Side-chain edits in a nanobody designed against a Pseudoclavibacter DUF3107 protein

The target is a DUF3107 domain-containing protein from Pseudoclavibacter, with the sequence: MEVRIGIKHAPRELSFETDLTKDDFERIIEEAVEKDAAIVKLHDSKSRSYLVATASILYVELSGDQARRVGFIA

The starting nanobody, numbered sequentially like the target, is: QVQLVESGGGLVQAGGTLKLSCAASGSIDRIVYMAWYRQAPGKQRELVASILSSGRINYADSVKGRFTISKDNAENTLYLRMNSLKPEDTAVYYCKALIYGRRVYRFYWGQGTQVTVSS

In silico complex, binder last:
Amino acid sequence: MEVRIGIKHAPRELSFETDLTKDDFERIIEEAVEKDAAIVKLHDSKSRSYLVATASILYVELSGDQARRVGFIA
Amino acid sequence: QVQLVESGGGLVQAGGTLKLSCAASGSIDRIVYMAWYRQAPGKQRELVASILSSGRINYADSVKGRFTISKDNAENTLYLRMNSLKPEDTAVYYCKALIYGRRVYRFYWGQGTQVTVSS
């Protein structure tokens, strides 16, 4: 599943692959906001870590067909 | 394409009560998180209270026991009942939400509502 994160004042999105499900990734973001954490730590599918200021996150887009399957996949 | 609209702010005497509302409208599949923040003049914006989609609630120590956060899932509306108000509660109160819609999780802020507590 591909993760794309819009970051305040950044010229480009942060983009990486994850082995997590949509629900697992949502839980990570949910815990960060619940704790008012200054930084959220994210991991890609190759165990690379990203430290992202929670307050700088504008949006998170998850793609790679993780919605419930009701459509066609090319 | 989601809007957060706060209401219910105003001038109140110390010891008084106010109820803030924040209505979310637009393309909403799920509200993951909603919160109240406040910013007093010359200070940083601070978390006051938050509520998750699961119903789990957190309060800042400075408001615990005096403020109550709640939500109406049918109306996508967040509330903050503020009891025993003190002059130090004077601030602009902002609604913040993490909302899923159109395959994107996005943070939204309201425009804020002024709360002024006179001594």

All structures and changes in binding described here come from prediction, not measurement.

The first candidate, Val32→Ile + Tyr33→Glu + Tyr100→Phe, is likely a major setback. In the starting design, binder Val32 and Tyr33 in CDR1 rest against target Glu30 and Val33, while Tyr100 in CDR3 hydrogen-bonds to target Lys22. The variant cannot be placed reliably on the target, and no single edit can be blamed from this result. The starting design remains the running best.

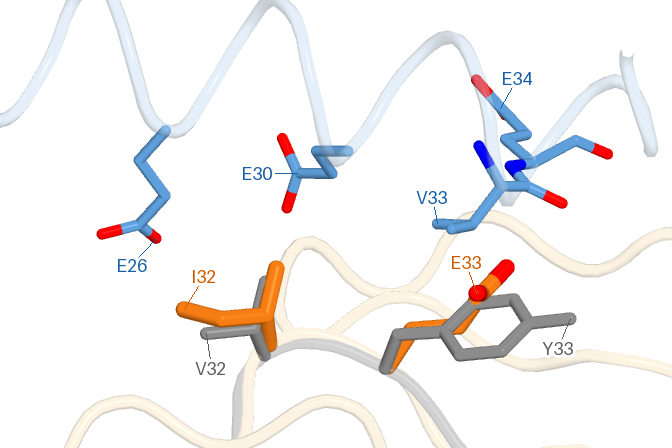
Val32→Ile and Tyr33→Glu laid onto the earlier design's pose near target Glu26, Glu30, Val33 and Glu34, with old side chains gray, new ones orange and target residues blue. Throughout, dashed lines are the polar contacts of just the one model drawn; the text follows the consensus of the predictions, so the two can differ.

The Leu52→Ile variant is thought to leave the nanobody better able to bind. In CDR2, leucine touches target Glu34, whereas isoleucine reaches both Glu30 and Glu34 along the same helix. Binder Ser53 gains a hydrogen bond to Glu30, although binder Arg56 loses its packing against Glu34. Branching closer to the backbone may suit the nonpolar stems of these glutamates. The edit is carried forward.

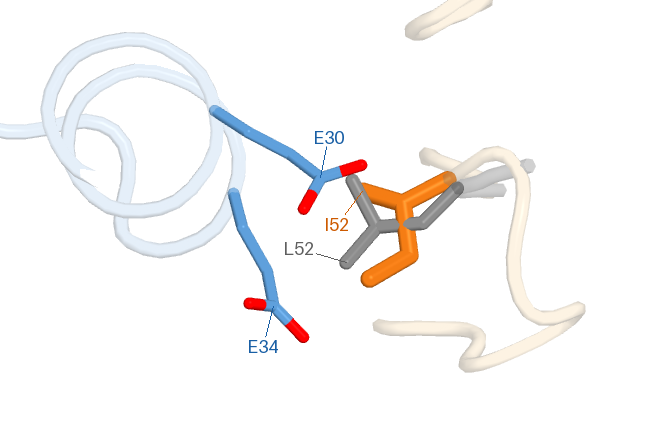
Leu52→Ile beside target Glu30 and Glu34.

The predicted effect of Tyr105→Leu on binding is severely detrimental. This CDR3 tyrosine lies against target Lys22, Glu26 and Leu62, hydrogen-bonds to Glu26, and pairs its backbone with target Val60. With leucine, no dependable complex emerges. Hydrophobicity alone is apparently insufficient, perhaps because a broad ring is needed between the target's helix and strand. Tyrosine stays.

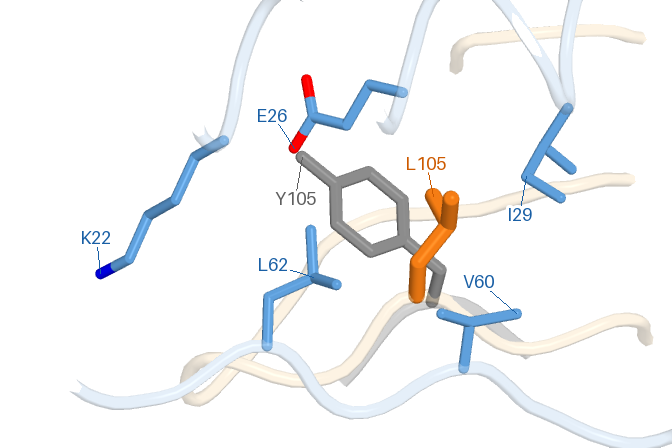
Tyr105→Leu among target Lys22, Glu26, Ile29, Val60 and Leu62.

Tyr33→Val is predicted to bind about as well as the running best. The smaller side chain still meets target Val33, and binder Asn58 gains a hydrogen bond to the backbone of target Glu34. A modest nonpolar contact seems sufficient here, without the ring or hydroxyl. The edit is not adopted.

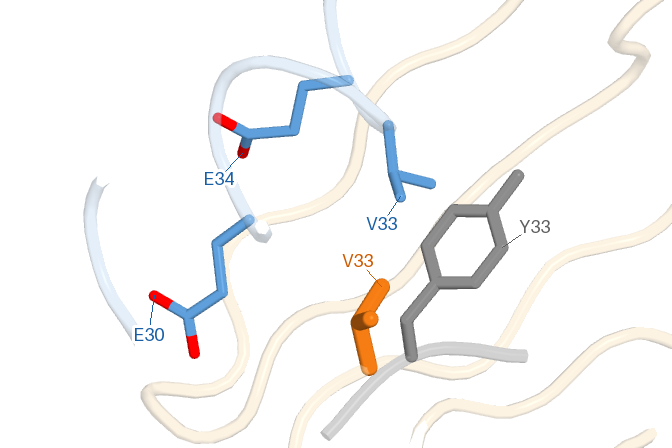
Tyr33→Val near target Glu30, Val33 and Glu34.

Modelling indicates that Ile52→His greatly weakens the interface. Histidine touches and hydrogen-bonds to target Glu30 but gives up isoleucine's contact with Glu34. Binder Asn58 gains a hydrogen bond to Glu34, while Ser53 loses its bond to Glu30 and Tyr100 its packing against target Lys22. A polar ring probably fits this spot less well than a compact aliphatic group, and isoleucine is retained.

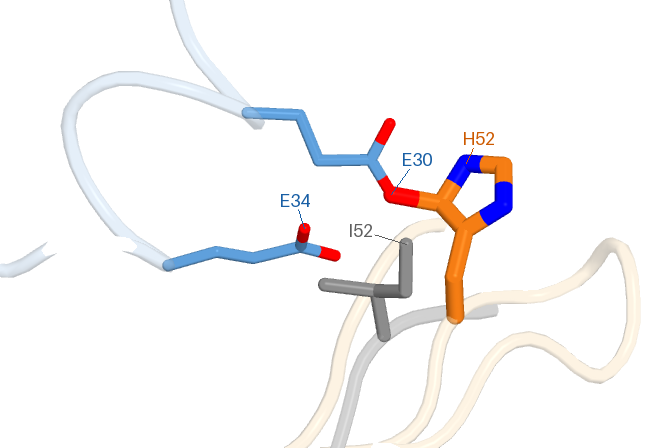
Ile52→His beside target Glu30 and Glu34.

Tyr33→Glu, now made alone, is likely a large step backward. The contact with target Val33 gives way to a complex too uncertain to interpret. A carboxylate would face a nonpolar side chain flanked by the target's Glu30 and Glu34, so both burial and repulsion could count against it. This rejected edit would suffice to explain the first candidate's result.

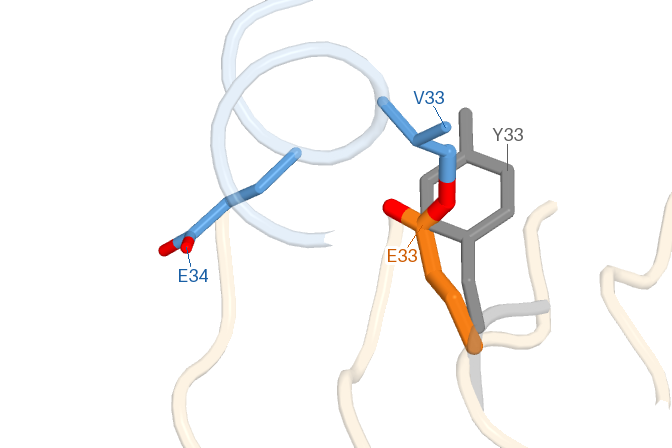
Tyr33→Glu near target Val33 and Glu34.

The Tyr33→Arg variant is expected to be far less able to bind. Arginine still touches target Val33, but binder Leu47 loses contact with target Asp36, and binder Ile52 and Ser53 both lose target Glu30. Since tyrosine and valine are tolerated while glutamate and arginine are not, the position appears to need an uncharged side chain, despite its acidic surroundings. The running best stands.

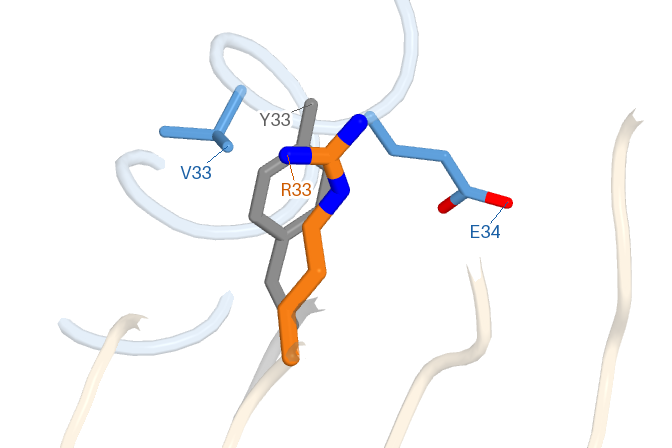
Tyr33→Arg near target Val33 and Glu34.

The computed effect of Arg30→Leu + Arg56→Ser + Arg103→Leu is strongly unfavorable. In CDR1, a salt bridge to target Glu26 dwindles to a glancing contact, and in CDR2 a salt bridge to target Glu34 becomes a hydrogen bond. CDR3 position 103 only grazes the target strand with either side chain. Binder Asn58 gains a bond to the Glu34 backbone, while Tyr105 loses contact with target Lys22. Removing so much positive charge opposite an acidic surface may be costly, but the edits cannot be separated, and none is kept.

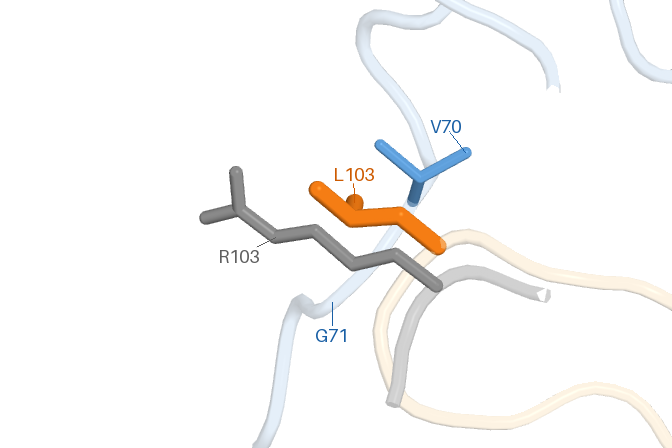
Arg103→Leu with target Val70 and Gly71.

Arg106→Trp is predicted to be as good a binder as the running best. Both side chains lie against target Tyr59, which suggests that this CDR3 contact can be made by either a long charged group or an aromatic ring. Arginine remains.

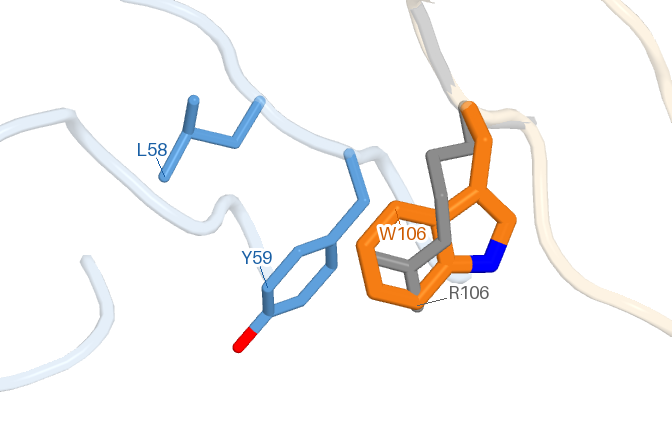
Arg106→Trp beside target Leu58 and Tyr59.

Modelling indicates that Arg30→Glu + Tyr33→Val + Tyr105→Phe strengthens the interface. Binder position 30 exchanges its salt bridge with target Glu26 for one with Lys22, though it now sits close to the like-charged Glu26. Binder Val33 keeps the contact with target Val33. Phe105 gives up the hydrogen bond to Glu26 and the contact with Leu62, but preserves the backbone pairing and adds packing against target Phe25, Ile29 and Val60.

Elsewhere, binder Leu98 and Phe107 reach target Ile29, and the backbone of binder Arg103 pairs with target Leu62. Binder Ser53 loses its bond to target Glu30, and Val104 its contact with target Tyr59. Fuller hydrophobic burial is a plausible cause of the gain. Tyr33→Val alone was neutral and the other edits are not isolated, so the credit belongs to the set, which becomes the running best.

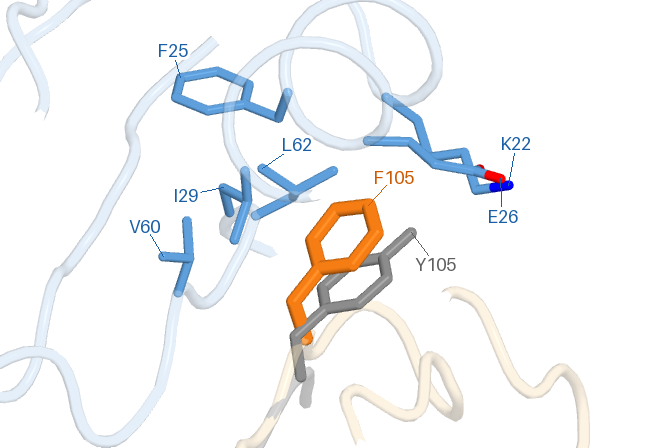
Tyr105→Phe among target Lys22, Phe25, Glu26, Ile29, Val60 and Leu62.

Phe105→Lys is likely a severe setback. The ring had been nestled among target Phe25, Ile29 and Val60, and with lysine the nanobody finds no convincing placement. Target Glu26 is nearby, but its opposite charge presumably cannot compensate for lost aromatic packing and an amine in a largely nonpolar site. Phenylalanine stays.

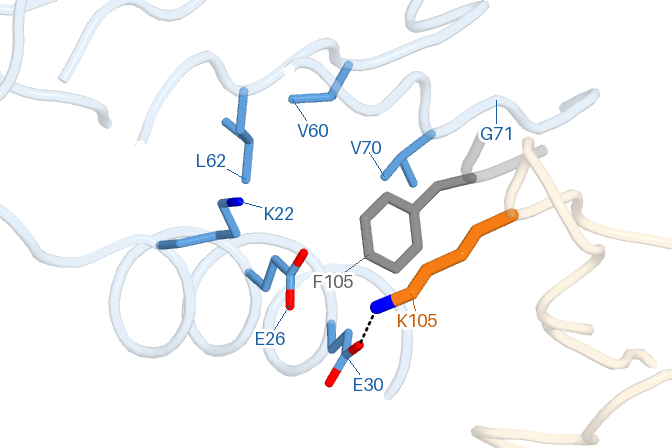
Phe105→Lys with target Lys22, Glu26, Glu30, Val60 and Leu62.

The Val32→Ile variant is thought to be just as able to bind. Valine touches target Glu26 and Glu30, whereas isoleucine touches only Glu26, and binder Val33 takes up the contact with Glu30. The extra carbon appears merely to redistribute packing within CDR1, and the edit is set aside.

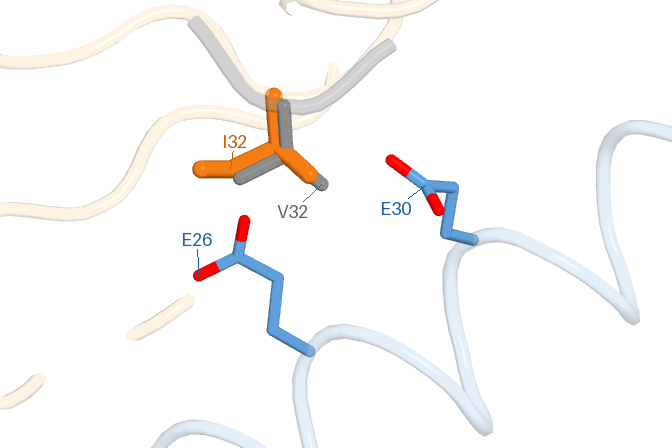
Val32→Ile beside target Glu26 and Glu30.

The predicted effect of Ile52→Val is neutral. Valine keeps the contact with target Glu30 but loses Glu34, while binder Arg56 gains packing against Glu34 and a salt bridge to Glu30. These gains may offset the shorter side chain, and the result fits a preference for β-branched aliphatic residues here. Isoleucine remains.

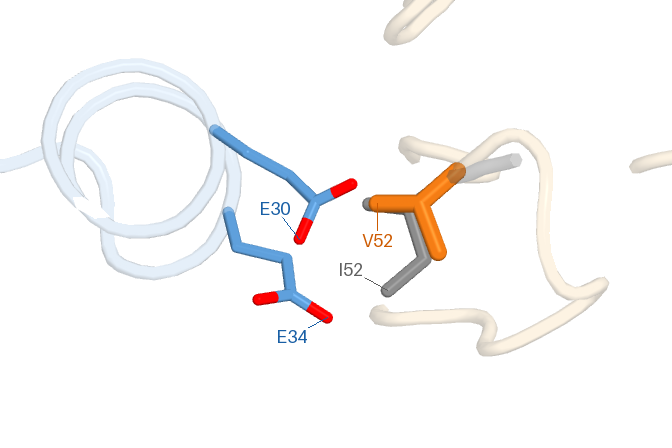
Ile52→Val beside target Glu30 and Glu34.

Leu98→Ile is predicted to bind better than the running best. Either isomer at this CDR3 position meets target Ile29. Binder Val33 gains contact with target Glu30, and framework Leu47 with target Val33 and Glu34, while binder Arg106 loses target Tyr59 and Phe107 loses target Val33. The nanobody may settle more closely against the helix, although these mixed changes do not clearly explain the gain. The edit is carried forward.

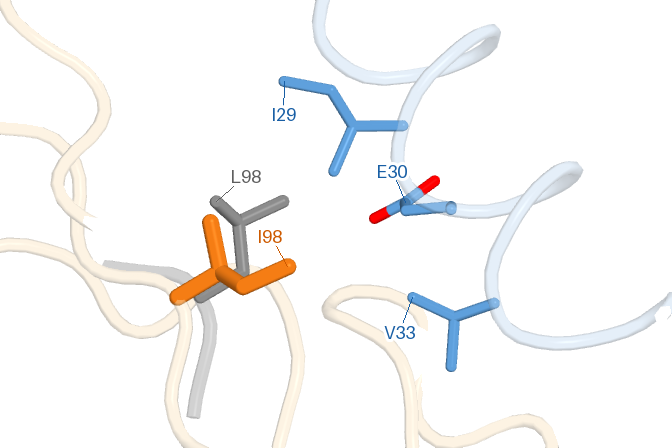
Leu98→Ile near target Ile29, Glu30 and Val33.

According to the model, Phe107→Tyr leaves the interface about as strong. This CDR3 ring keeps its contacts with target Ile57 and Leu58 and its backbone pairing with Leu58. It loses target Ile29, while binder Phe105 gains target Leu62. The added hydroxyl finds no hydrogen-bond partner on the target, and phenylalanine is retained.

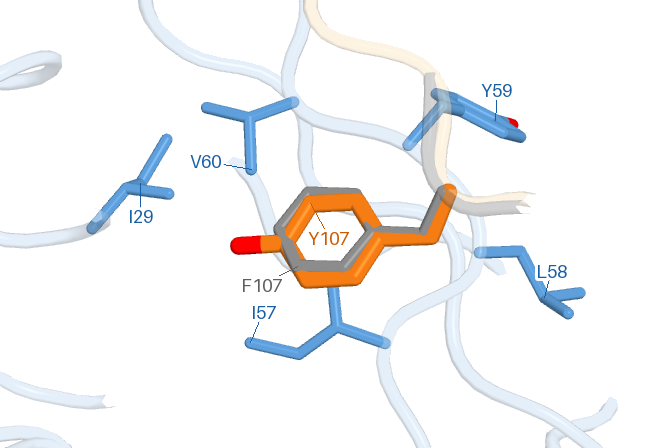
Phe107→Tyr with target Ile29, Ile57, Leu58, Tyr59 and Val60.

Arg56→Asn is likely a wash. The CDR2 salt bridge to target Glu34 disappears, and asparagine only brushes that residue. The ion pair evidently contributes little in this design, possibly because water competes for both charges. The running best is unchanged.

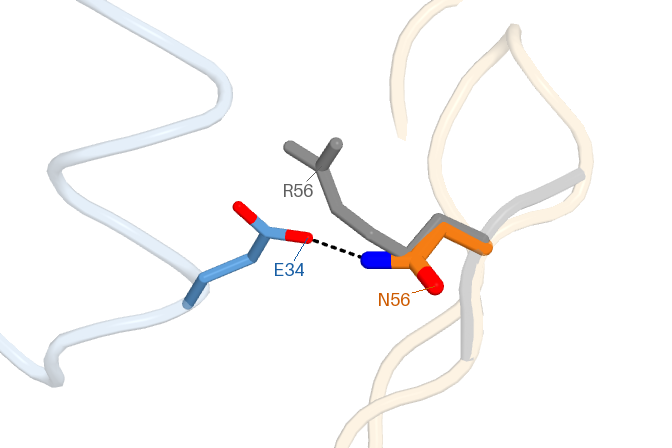
Arg56→Asn beside target Glu34.

The Phe105→Glu variant is expected to be much less able to bind. The ring's packing against the target's helix and Val60 gives way to no credible bound arrangement. A carboxylate would lie among nonpolar residues and close to target Glu26. Taken with leucine and lysine, this rejected edit points to a need for an aromatic ring.

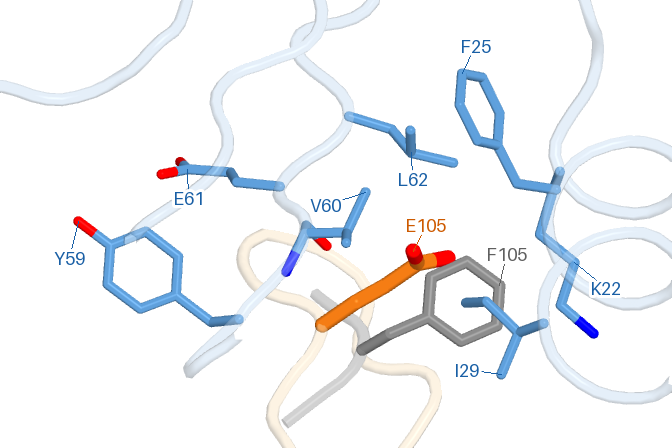
Phe105→Glu laid onto the earlier design's pose, with target Lys22, Phe25, Ile29, Val60 and Leu62.

The best design overall carries Arg30→Glu + Tyr33→Val + Leu52→Ile + Leu98→Ile + Tyr105→Phe. It is predicted to bind far better than the starting nanobody, through a confidently modelled interface.

Its sequence is: QVQLVESGGGLVQAGGTLKLSCAASGSIDEIVVMAWYRQAPGKQRELVASIISSGRINYADSVKGRFTISKDNAENTLYLRMNSLKPEDTAVYYCKAIIYGRRVFRFYWGQGTQVTVSS

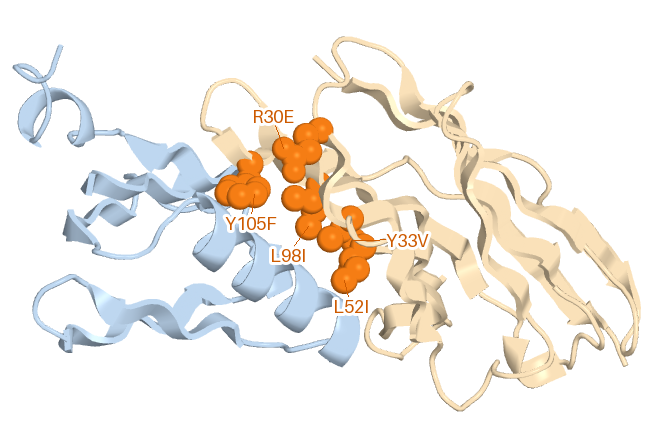
The final complex, with the target pale blue, the binder pale orange and side chains that differ from the start shown as orange spheres.

Against this target, the predictions favor a CDR3 that pairs its backbone with the strand at target Leu58, Val60 and Leu62, through binder positions 107, 105 and 103, while covering the nonpolar surface between strand and helix. Position 105 needs an aromatic ring, with phenylalanine lying against target Phe25, Ile29 and Val60 in the best design. Isoleucine is preferred to leucine at 98, opposite target Ile29, and either phenylalanine or tyrosine serves at 107. Along the helix, the predictions favor an uncharged residue at binder position 33, facing target Val33, and isoleucine or valine at 52, beside target Glu30.

Binder positions 32, 56 and 106 tolerate the single edits tried, and a glutamate at 30 can pair with target Lys22, though its separate value is unknown. The choices to avoid are a charge of either sign at 33 or 105, leucine at 105, histidine at 52, and the joint replacement of the arginines at 30, 56 and 103 with the neutral residues tried. Acidic as the target's helix is, the predictions appear to reward well-fitted nonpolar side chains more consistently than added opposite charges.